# Editing a nanobody against an HMA domain-containing protein

The surface that this nanobody covers is a face of β-sheet, bordered by a small helical segment and a C-terminal tail, on an HMA domain-containing protein from Hyphomicrobiales. Charged, polar and hydrophobic side chains lie close together there.

Target sequence: MTTDKIEVTIRIDKKEARSLGEVVGDLKLKGLEQVQSHERFMIVNGTVNPDALDALRAVKGVASVRKDVAYKPQAN

Starting nanobody: QVQLQESGGGLVQAGGSLRLSCAVSGSYIISLRRGWYRQAPGKQREFVASIYSTGRKKYRDSVKGRFTISRDNAKNTVYLQMNSLKPEDTAVYYCNANILFELESDERKDYWGQGTQVTVSS

Here is the predicted structure of the unmutated complex.
Amino acid sequence: MTTDKIEVTIRIDKKEARSLGEVVGDLKLKGLEQVQSHERFMIVNGTVNPDALDALRAVKGVASVRKDVAYKPQAN
Amino acid sequence: QVQLQESGGGLVQAGGSLRLSCAVSGSYIISLRRGWYRQAPGKQREFVASIYSTGRKKYRDSVKGRFTISRDNAKNTVYLQMNSLKPEDTAVYYCNANILFELESDERKDYWGQGTQVTVSS
């Protein structure tokens, strides 16, 4: 079990009837922290425990959750 | 199109300080992550520091406590304050931005500056 948190980008379905704030409220209940909302683009950035990724994906109105990985120099 | 411009490199004696700047210009949707990498001759480019859109910062272990990444959103500029410089910090320093390039496809691109030379003499 890791305690390291990760950065994520969450896309909100533009057809979602609830406001972005309501969807963000549910995301916070599932463990999303340090939230930055981009209402113009229906995108939310935040920090979360990796164990919660599936819970975030299950929130109504969430279209996708992607990890924001750092550029890694040549691995081989 | 996105362009990155580094400045602040130079020659400094061991123990000295330098402040690198990286300004981003052009059209983009969201800057997801900004960062600094470095490459010494004959070595692979290595991570130095990053700052995410959330404000979260990460550092290479060998620079923790000596280097500080920060940003000025009004100027679209990221800084790297480098203190207690050592000869092993000598490298070309590149700024990096991970940009959301295409909204519908969620396509992302990494952009790089041209690099600025930092030379630390003993």

Numbering is sequential along each chain and follows no antibody scheme. All structures and changes in binding described here are computed, and none is measured. Edited residues always belong to the binder. Each design is built on, and compared with, the running best, initially the starting nanobody.

## 1. Leu32, Arg33 and Arg56

This design has phenylalanine in place of Leu32, glutamate in place of Arg33 and serine in place of Arg56. Leu32 grazes target Thr9 and Asn45, while Arg33 lies against target Ala70 and hydrogen-bonds to the Val69 backbone. Arg56 touches target Lys5 and Thr47 and forms a salt bridge with Glu7.

The mutant's predicted binding is diminished, and the edits are dropped. Its placement on the target is too uncertain to assign contacts. Removing two arginines near acidic target residues is a plausible cost.

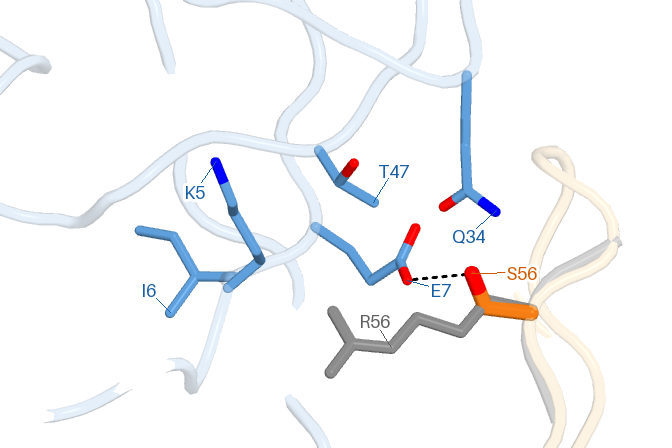
Serine in place of Arg56 near target Lys5, Glu7 and Thr47, with the old side chain gray, the new one orange and target residues blue. These views use one predicted model apiece and draw its polar contacts as dashes; only those that persist from model to model count as bonds in the text.

## 2. Ser53, Lys58 and Arg108

The edits are valine in place of Ser53, glutamate in place of Lys58 and glutamine in place of Arg108. Ser53 hydrogen-bonds to target Asn45, and Lys58 has no lasting contact. Arg108 pairs with target Asp68 but also lies against the positively charged Arg66.

The predicted change in binding is an increase, and all three edits are carried forward. Val53 rests on target Asn45 and makes a backbone hydrogen bond to Gln36, while Glu58 only brushes Ala70. Gln108 stays against target Arg66 without the like charge. Relieving that repulsion may outweigh the lost salt bridge, although no edit is tested alone.

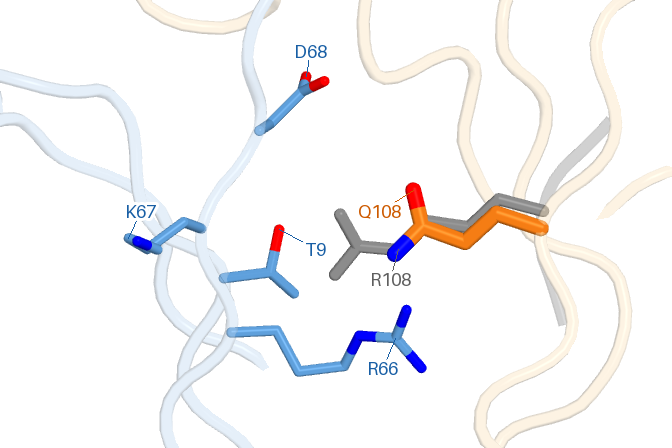
Glutamine in place of Arg108, with target Arg66, Lys67 and Asp68.

## 3. Arg33 and Tyr52

Here there is lysine in place of Arg33 and alanine in place of Tyr52. Arg33 touches target Ala70. Tyr52 lies against target Glu7 and Asp68 and hydrogen-bonds to the Ala70 backbone.

The pair is expected to weaken binding and is not kept. No reliable bound arrangement emerges. Both edits alter side chains that meet target Ala70, so support for the tail may suffer.

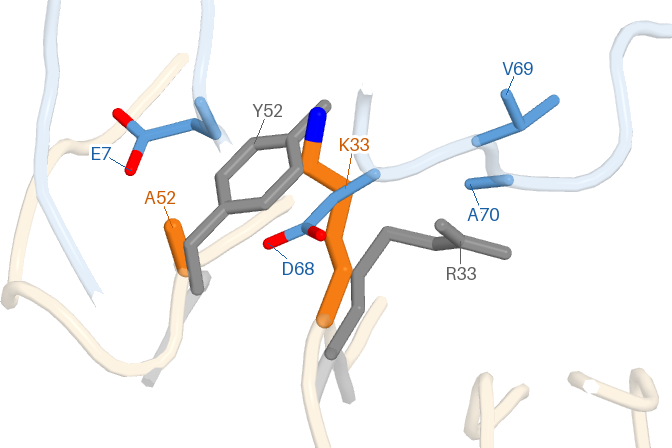
Lysine in place of Arg33 and alanine in place of Tyr52, with target Glu7, Asp68 and Ala70.

## 4. Ile29 and Thr54

This design carries methionine in place of Ile29 and glycine in place of Thr54. Ile29 rests on target Phe41. Thr54 hydrogen-bonds to target Glu7 and fits against Gln34, Asn45 and Gly46.

Predicted affinity turns out far lower, so the running best stands. The new contacts cannot be placed with confidence. Glycine has neither the hydroxyl nor the methyl group of threonine and may loosen CDR2, but the methionine could also contribute.

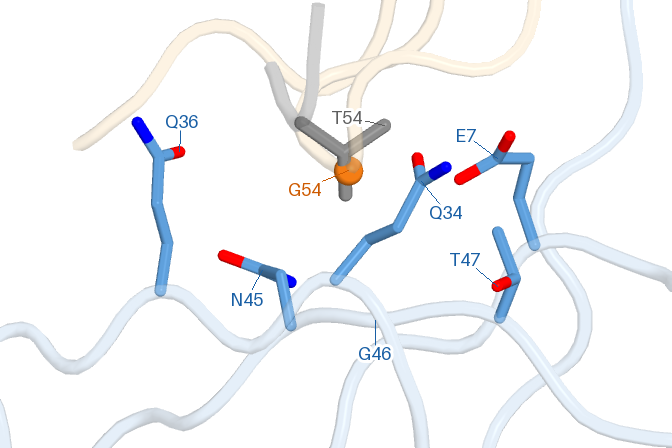
Glycine in place of Thr54, with target Glu7, Gln34, Asn45 and Gly46.

## 5. Leu32, Arg33 and Val53

The edits are tyrosine in place of Leu32, lysine in place of Arg33 and serine in place of Val53. Leu32 lightly touches target Thr9, Asn45 and Asp68, and Arg33 meets Ala70. Val53 contacts target Asn45 and bonds through its backbone to Gln36.

Next to the running best, this variant is predicted to bind far worse, and it is discarded. Its docking is unresolved. An aromatic ring may crowd position 32, though the other edits cannot be excluded.

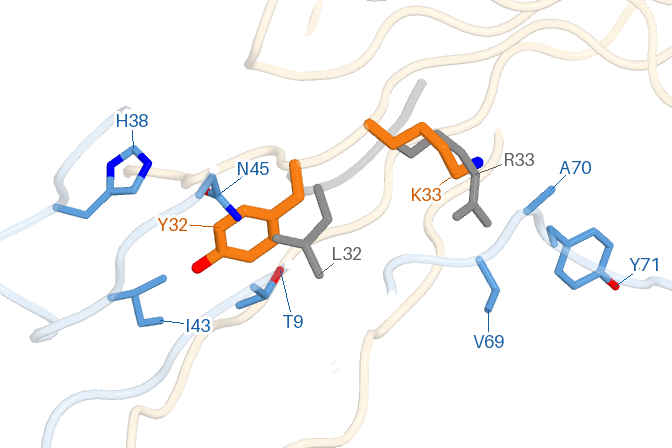
Tyrosine in place of Leu32 and lysine in place of Arg33, with target Thr9, Asn45 and Ala70.

## 6. Asn98 and Glu102

CDR3 receives leucine in place of Asn98 and valine in place of Glu102. Neither original residue holds a persistent contact with the target.

The computed verdict is improved binding, and both edits join the running best. Leu98 meets target Val69. Val102 sits against target Phe41 and Ile43 and makes a backbone hydrogen bond to Arg11, a bond that binder Leu103 gives up. Binder Tyr28 and Ile30 now reach target Phe41, while Ile29 and Leu103 leave it. The gain probably comes from covering hydrophobic target surface with matching side chains.

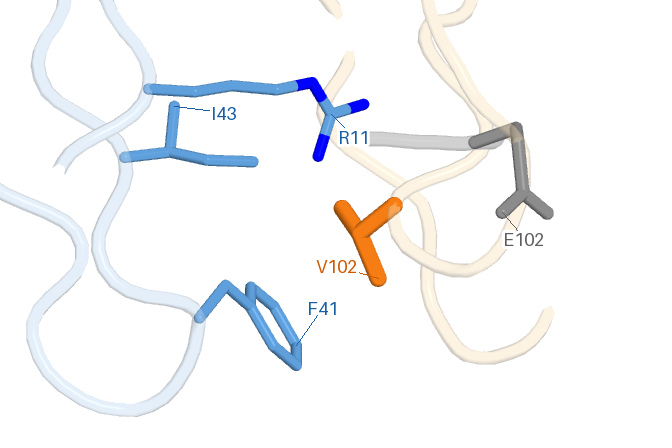
Valine in place of Glu102 near target Arg11, Phe41 and Ile43, with the old binder laid onto the new pose.

## 7. Tyr28, Glu58 and Asp110

This design has arginine in place of Tyr28, leucine in place of Glu58 and asparagine in place of Asp110. Only Tyr28 has a stable target contact, with Phe41.

Predicted binding is roughly preserved, and the edits are not adopted. Arg28 merely skims target Phe41, and the other two positions stay uninvolved. The ring at position 28 therefore seems dispensable in this combination.

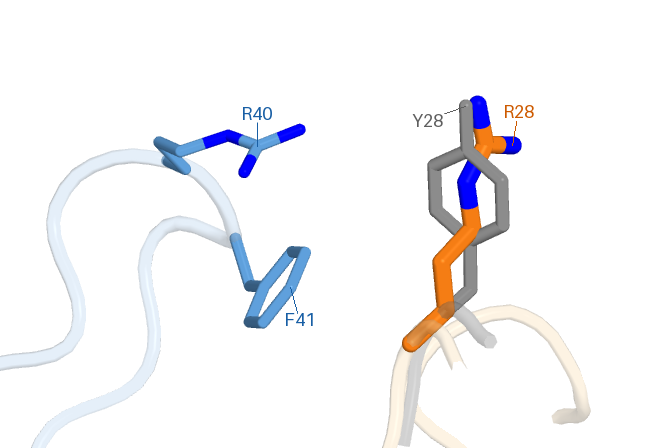
Arginine in place of Tyr28, with target Arg40 and Phe41.

## 8. Tyr52 and Asp110

The edits are alanine in place of Tyr52, which lies against target Glu7, and proline in place of Asp110, which has no regular partner.

The predicted change is a decrease in binding, and neither edit is kept. Ala52 still touches target Glu7, and Pro110 meets Tyr71. Binder Arg33 trades its hydrogen bond to the target Val69 backbone for a salt bridge with Glu7. That shift, or proline's constraint on CDR3, may be responsible.

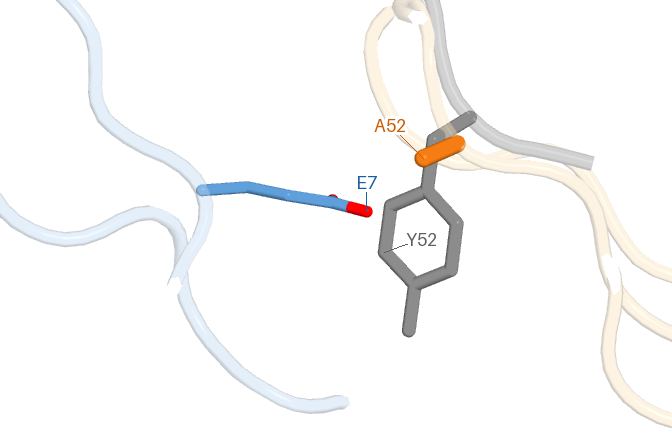
Alanine in place of Tyr52, with target Glu7.

## 9. Tyr52, Ser105 and Asp110

This design combines alanine in place of Tyr52, glycine in place of Ser105 and proline in place of Asp110. Tyr52 contacts target Glu7, Ser105 grazes Arg11, and Asp110 is free.

The combination is expected to weaken binding and is set aside. Ala52 only just reaches target Glu7, Gly105 brushes Arg66, and Pro110 finds no partner. Binder Thr54 and Arg56 lose their hydrogen bond and salt bridge to target Glu7, a plausible cost. Adding glycine evidently does not rescue the edits of design 8.

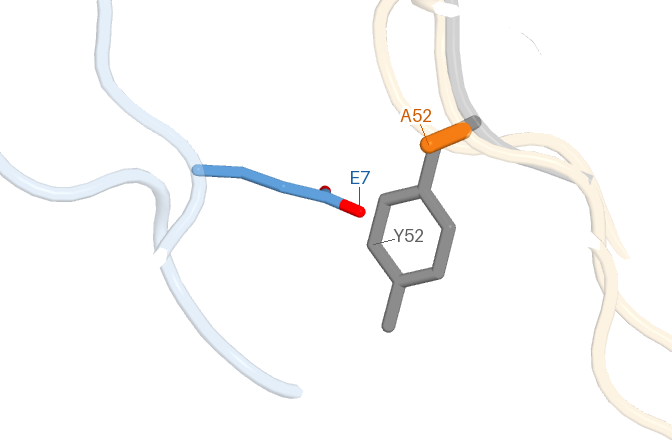
Alanine in place of Tyr52, beside target Glu7.

## 10. Asp106 and Gln108

Here there is tryptophan in place of Asp106 and lysine in place of Gln108. Asp106 forms a salt bridge with target Arg11 and a backbone hydrogen bond to Arg66. Gln108 touches target Arg66 and hydrogen-bonds to Asp68 and the Val69 backbone.

Modelled affinity turns out lower, leaving the running best unchanged. Trp106 lies against target Arg11 and Ile43, and Lys108 bonds to the Lys67 backbone. Removing an acid and adding a base probably suits the two target arginines poorly.

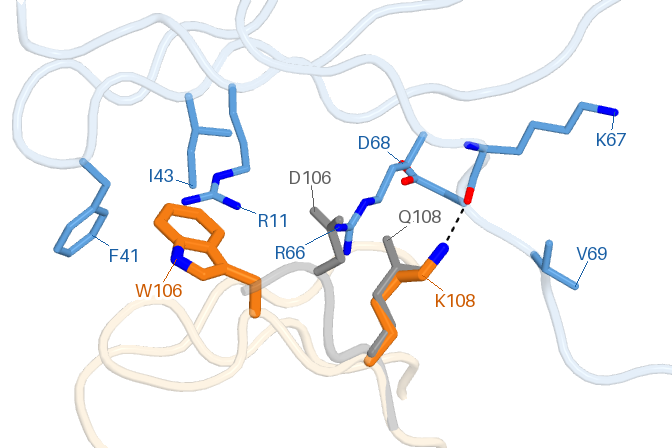
Tryptophan in place of Asp106 and lysine in place of Gln108, with target Arg11, Ile43, Arg66, Lys67 and Asp68.

## 11. Ser31 and Phe101

The edits are valine in place of Ser31, which has no settled target contact, and leucine in place of Phe101, which skims target Arg11.

Against the running best, this variant is predicted to bind better, and both edits are carried forward. Neither new side chain gains a contact. Elsewhere, binder Asp106 bonds to target Ser64, Arg33 meets Ala70, and Leu98 moves to Asp68, while contacts with target Val69 lapse. The contacts do not clearly explain the gain, which may arise from loop shape.

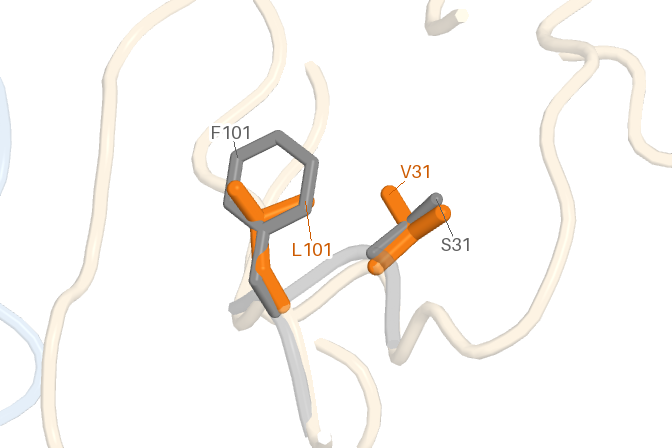
Valine in place of Ser31 and leucine in place of Phe101, with no target residue close enough to be drawn.

## 12. Leu32, Thr54 and Gln108

This design has arginine in place of Leu32, serine in place of Thr54 and leucine in place of Gln108. Leu32 touches target Asp68. Thr54 hydrogen-bonds to target Glu7 and fits against Gln34, Gly46 and Thr47. Gln108 bonds to target Asp68 and the Lys67 backbone.

The computed verdict is greatly reduced binding, and the edits are dropped. Arg32 forms salt bridges with target Glu7 and Asp68. However, Ser54 retains only the hydrogen bond, Leu108 touches target Asp68 without bonding, and binder Ile30 leaves target Phe41. The new charge pairs apparently cannot make up for the lost fit and hydrogen bonds.

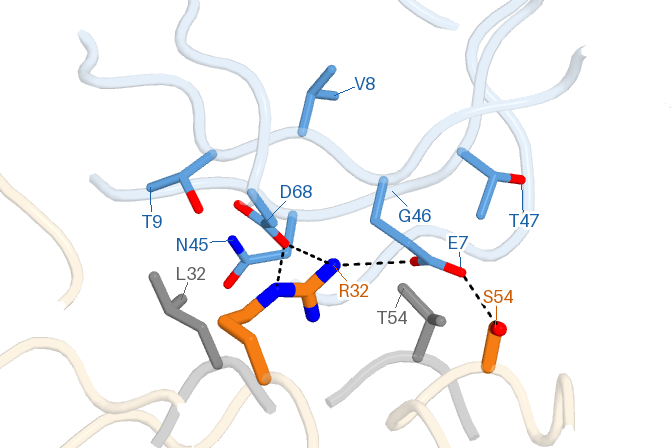
Arginine in place of Leu32 and serine in place of Thr54, with target Glu7, Asn45, Gly46, Thr47 and Asp68.

## 13. Arg33 and Asp110

The edits are lysine in place of Arg33, which rests on target Ala70, and tyrosine in place of Asp110, which grazes target Tyr71.

The mutant's predicted binding is diminished, and it is not retained. Lys33 has no lasting contact. Tyr110 lies against target Tyr71 and bonds to the backbone of Val69 and Tyr71, but binder Tyr37 loses its own bond to Tyr71 and its contact with Pro73. The new tyrosine may displace an existing hold on the tail.

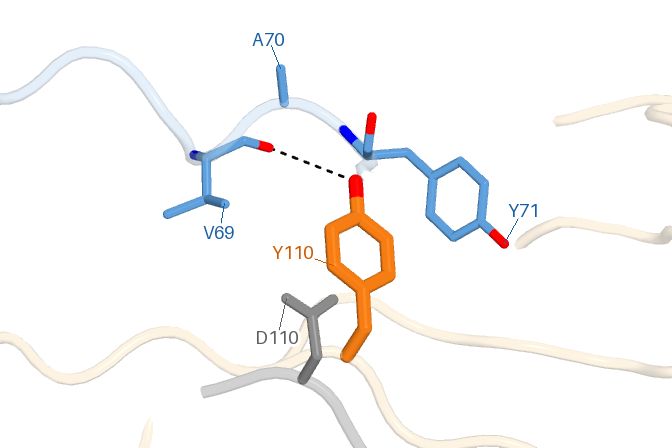
Tyrosine in place of Asp110, with target Val69, Ala70 and Tyr71.

## 14. Tyr28 and Tyr52

Here there is phenylalanine in place of Tyr28, which touches target Phe41, and alanine in place of Tyr52, which touches target Glu7.

The predicted change is a large decrease in binding, so the running best stands. Both positions keep their partners. Binder Arg33, Arg56 and Asp106 lose contacts with target Ala70, Glu7 and Ser64, respectively. These scattered losses do not readily explain so large a drop.

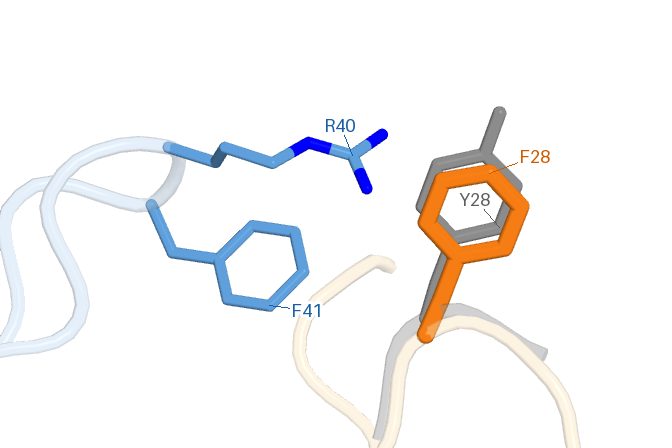
Phenylalanine in place of Tyr28, with target Arg40 and Phe41.

## 15. Tyr28, Ser105 and Glu107

This design carries phenylalanine in place of Tyr28, glycine in place of Ser105 and arginine in place of Glu107. Tyr28 meets target Phe41, the Ser105 backbone bonds to target Arg11, and Glu107 brushes target Arg66.

The edits are expected to leave binding about as it is, and they are not adopted. Phe28 lightly touches target Arg40 and Phe41, and Arg107 stays marginal. Gly105 keeps the bond to target Arg11, which needs no side chain and probably explains the tolerance there.

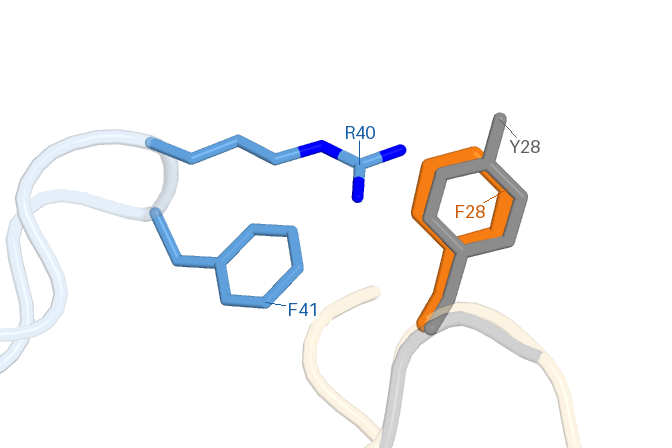
Phenylalanine in place of Tyr28, beside target Arg40 and Phe41.

## 16. Leu32 and Tyr52

The edits are phenylalanine in place of Leu32, which contacts target Asp68, and aspartate in place of Tyr52, which contacts target Glu7.

Computed affinity turns out far lower, and both edits are discarded. The complex cannot be modelled reliably. Aspartate would bring a negative charge close to target Glu7, and the ring at position 32 may fit poorly.

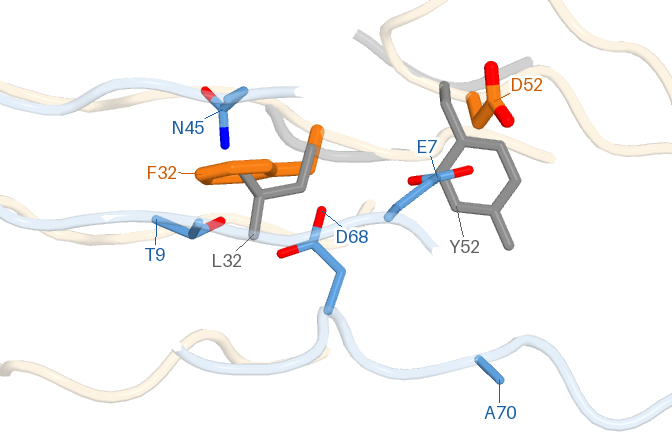
Phenylalanine in place of Leu32 and aspartate in place of Tyr52, with target Glu7, Asn45 and Asp68.

## 17. Ile30, Val102 and Ser105

This design has serine in place of Ile30, tryptophan in place of Val102 and glutamate in place of Ser105. Ile30 and Val102 both cover target Phe41 and Ile43, and Ile30 also reaches His38. The Ser105 backbone bonds to target Arg11.

Relative to the running best, the variant is predicted to bind far worse and is not kept. Ser30 and Trp102 hold no stable contact, and Glu105 only skims target Arg66. Binder Ile29 takes over from Tyr28 at target Phe41, but the hydrophobic patch loses much of its cover. Serine is probably too small and polar for it, and tryptophan too bulky.

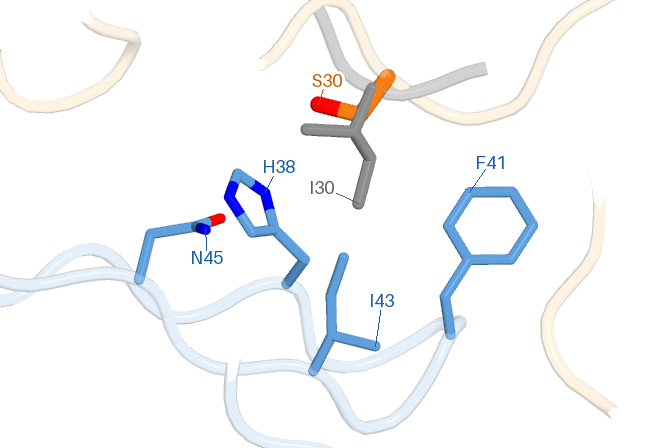
Serine in place of Ile30, with target His38, Phe41 and Ile43.

## 18. Arg34 and Tyr52

The edits are methionine in place of Arg34, which has no consistent target contact, and alanine in place of Tyr52, which rests on target Glu7.

The computed verdict is essentially unchanged binding, and the running best remains. Met34 stays off the target, and Ala52 still touches Glu7. Binder Arg33 gains target Tyr71 and a bond to the Val69 backbone, while binder Tyr37 exchanges target Tyr71 and Pro73 for the Lys72 backbone. The effect of removing the ring at position 52 thus seems to depend on the accompanying edits.

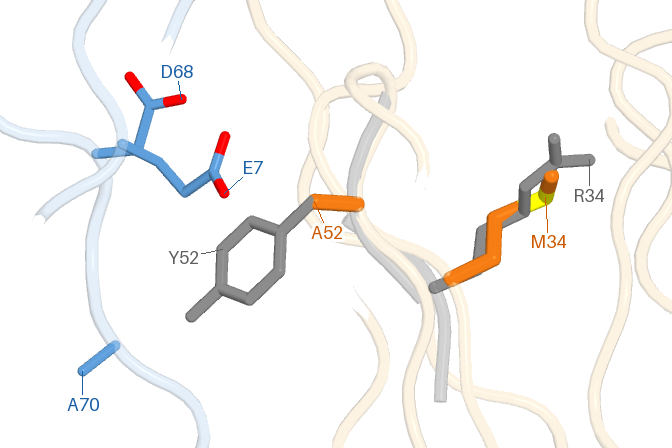
Methionine in place of Arg34 and alanine in place of Tyr52, with target Glu7, Asp68 and Ala70.

## 19. Tyr52 and Gln108

Here there is alanine in place of Tyr52 and tyrosine in place of Gln108. Tyr52 contacts target Glu7, and Gln108 hydrogen-bonds to target Asp68 and the Lys67 backbone.

Predicted binding is greatly diminished, and the edits are dropped. Ala52 remains against target Glu7. Tyr108 bonds to target Thr9 and lies on Arg66, while binder Asp106 loses its bond to target Ser64 and its close fit against Arg66. The ring may push that aspartate aside, although the alanine may share the cost.

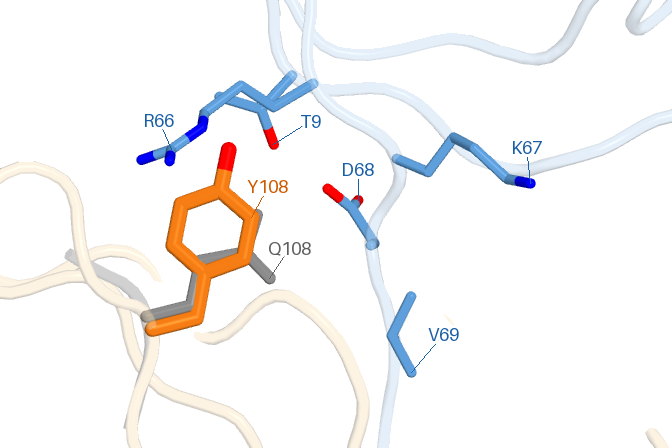
Tyrosine in place of Gln108, with target Thr9, Arg66, Lys67 and Asp68.

## The best design and what the target wants

Design 11 is the overall best and is predicted to bind far better than the starting nanobody, with a moderately confident interface. It carries Val31, Val53, Glu58, Leu98, Leu101, Val102 and Gln108.

Final nanobody: QVQLQESGGGLVQAGGSLRLSCAVSGSYIIVLRRGWYRQAPGKQREFVASIYVTGRKEYRDSVKGRFTISRDNAKNTVYLQMNSLKPEDTAVYYCNALILLVLESDEQKDYWGQGTQVTVSS

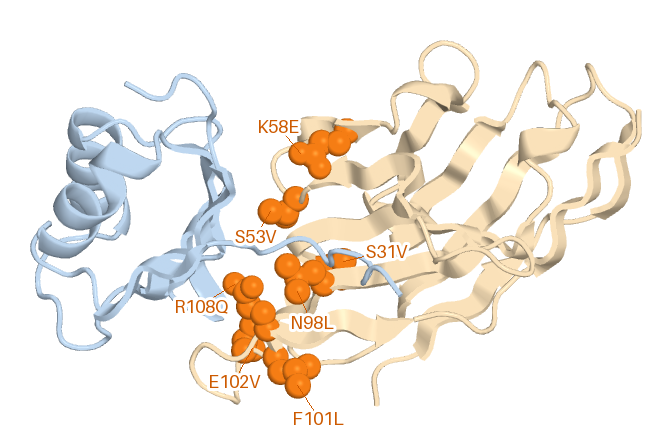
The whole final complex, with the target pale blue, the binder pale orange and the side chains that differ from the start as orange spheres.

Because the edits come in groups, preferences at single positions are inferences. At the target's hydrophobic patch, Phe41 and Ile43, the predictions favor branched aliphatic side chains, supplied by binder Ile30 and Val102. Around target Glu7 they favor binder Thr54 for a hydrogen bond and close fit, Arg56 for a salt bridge, and Val53 against the nearby target Asn45. Binder Tyr52 is the safer choice there, though alanine is tolerated in one combination.

Near target Arg11 and Arg66, the predictions favor an acid at binder position 106 and a neutral amide at 108, which can bond to target Asp68 without repelling Arg66. Along the target's tail, they favor leucines at binder positions 32 and 98, arginine at 33 and the framework aromatics Tyr37 and Trp112, which hold target Tyr71. Binder positions 28, 58 and 107 appear more permissive.

The predictions disfavor designs with aromatic rings at binder positions 32, 102, 106 or 108, smaller side chains at 30 or 54, an acid at 52, lysine at 33, or proline or tyrosine at 110. They also disfavor new salt bridges and hydrogen bonds that come at the expense of contacts already in place.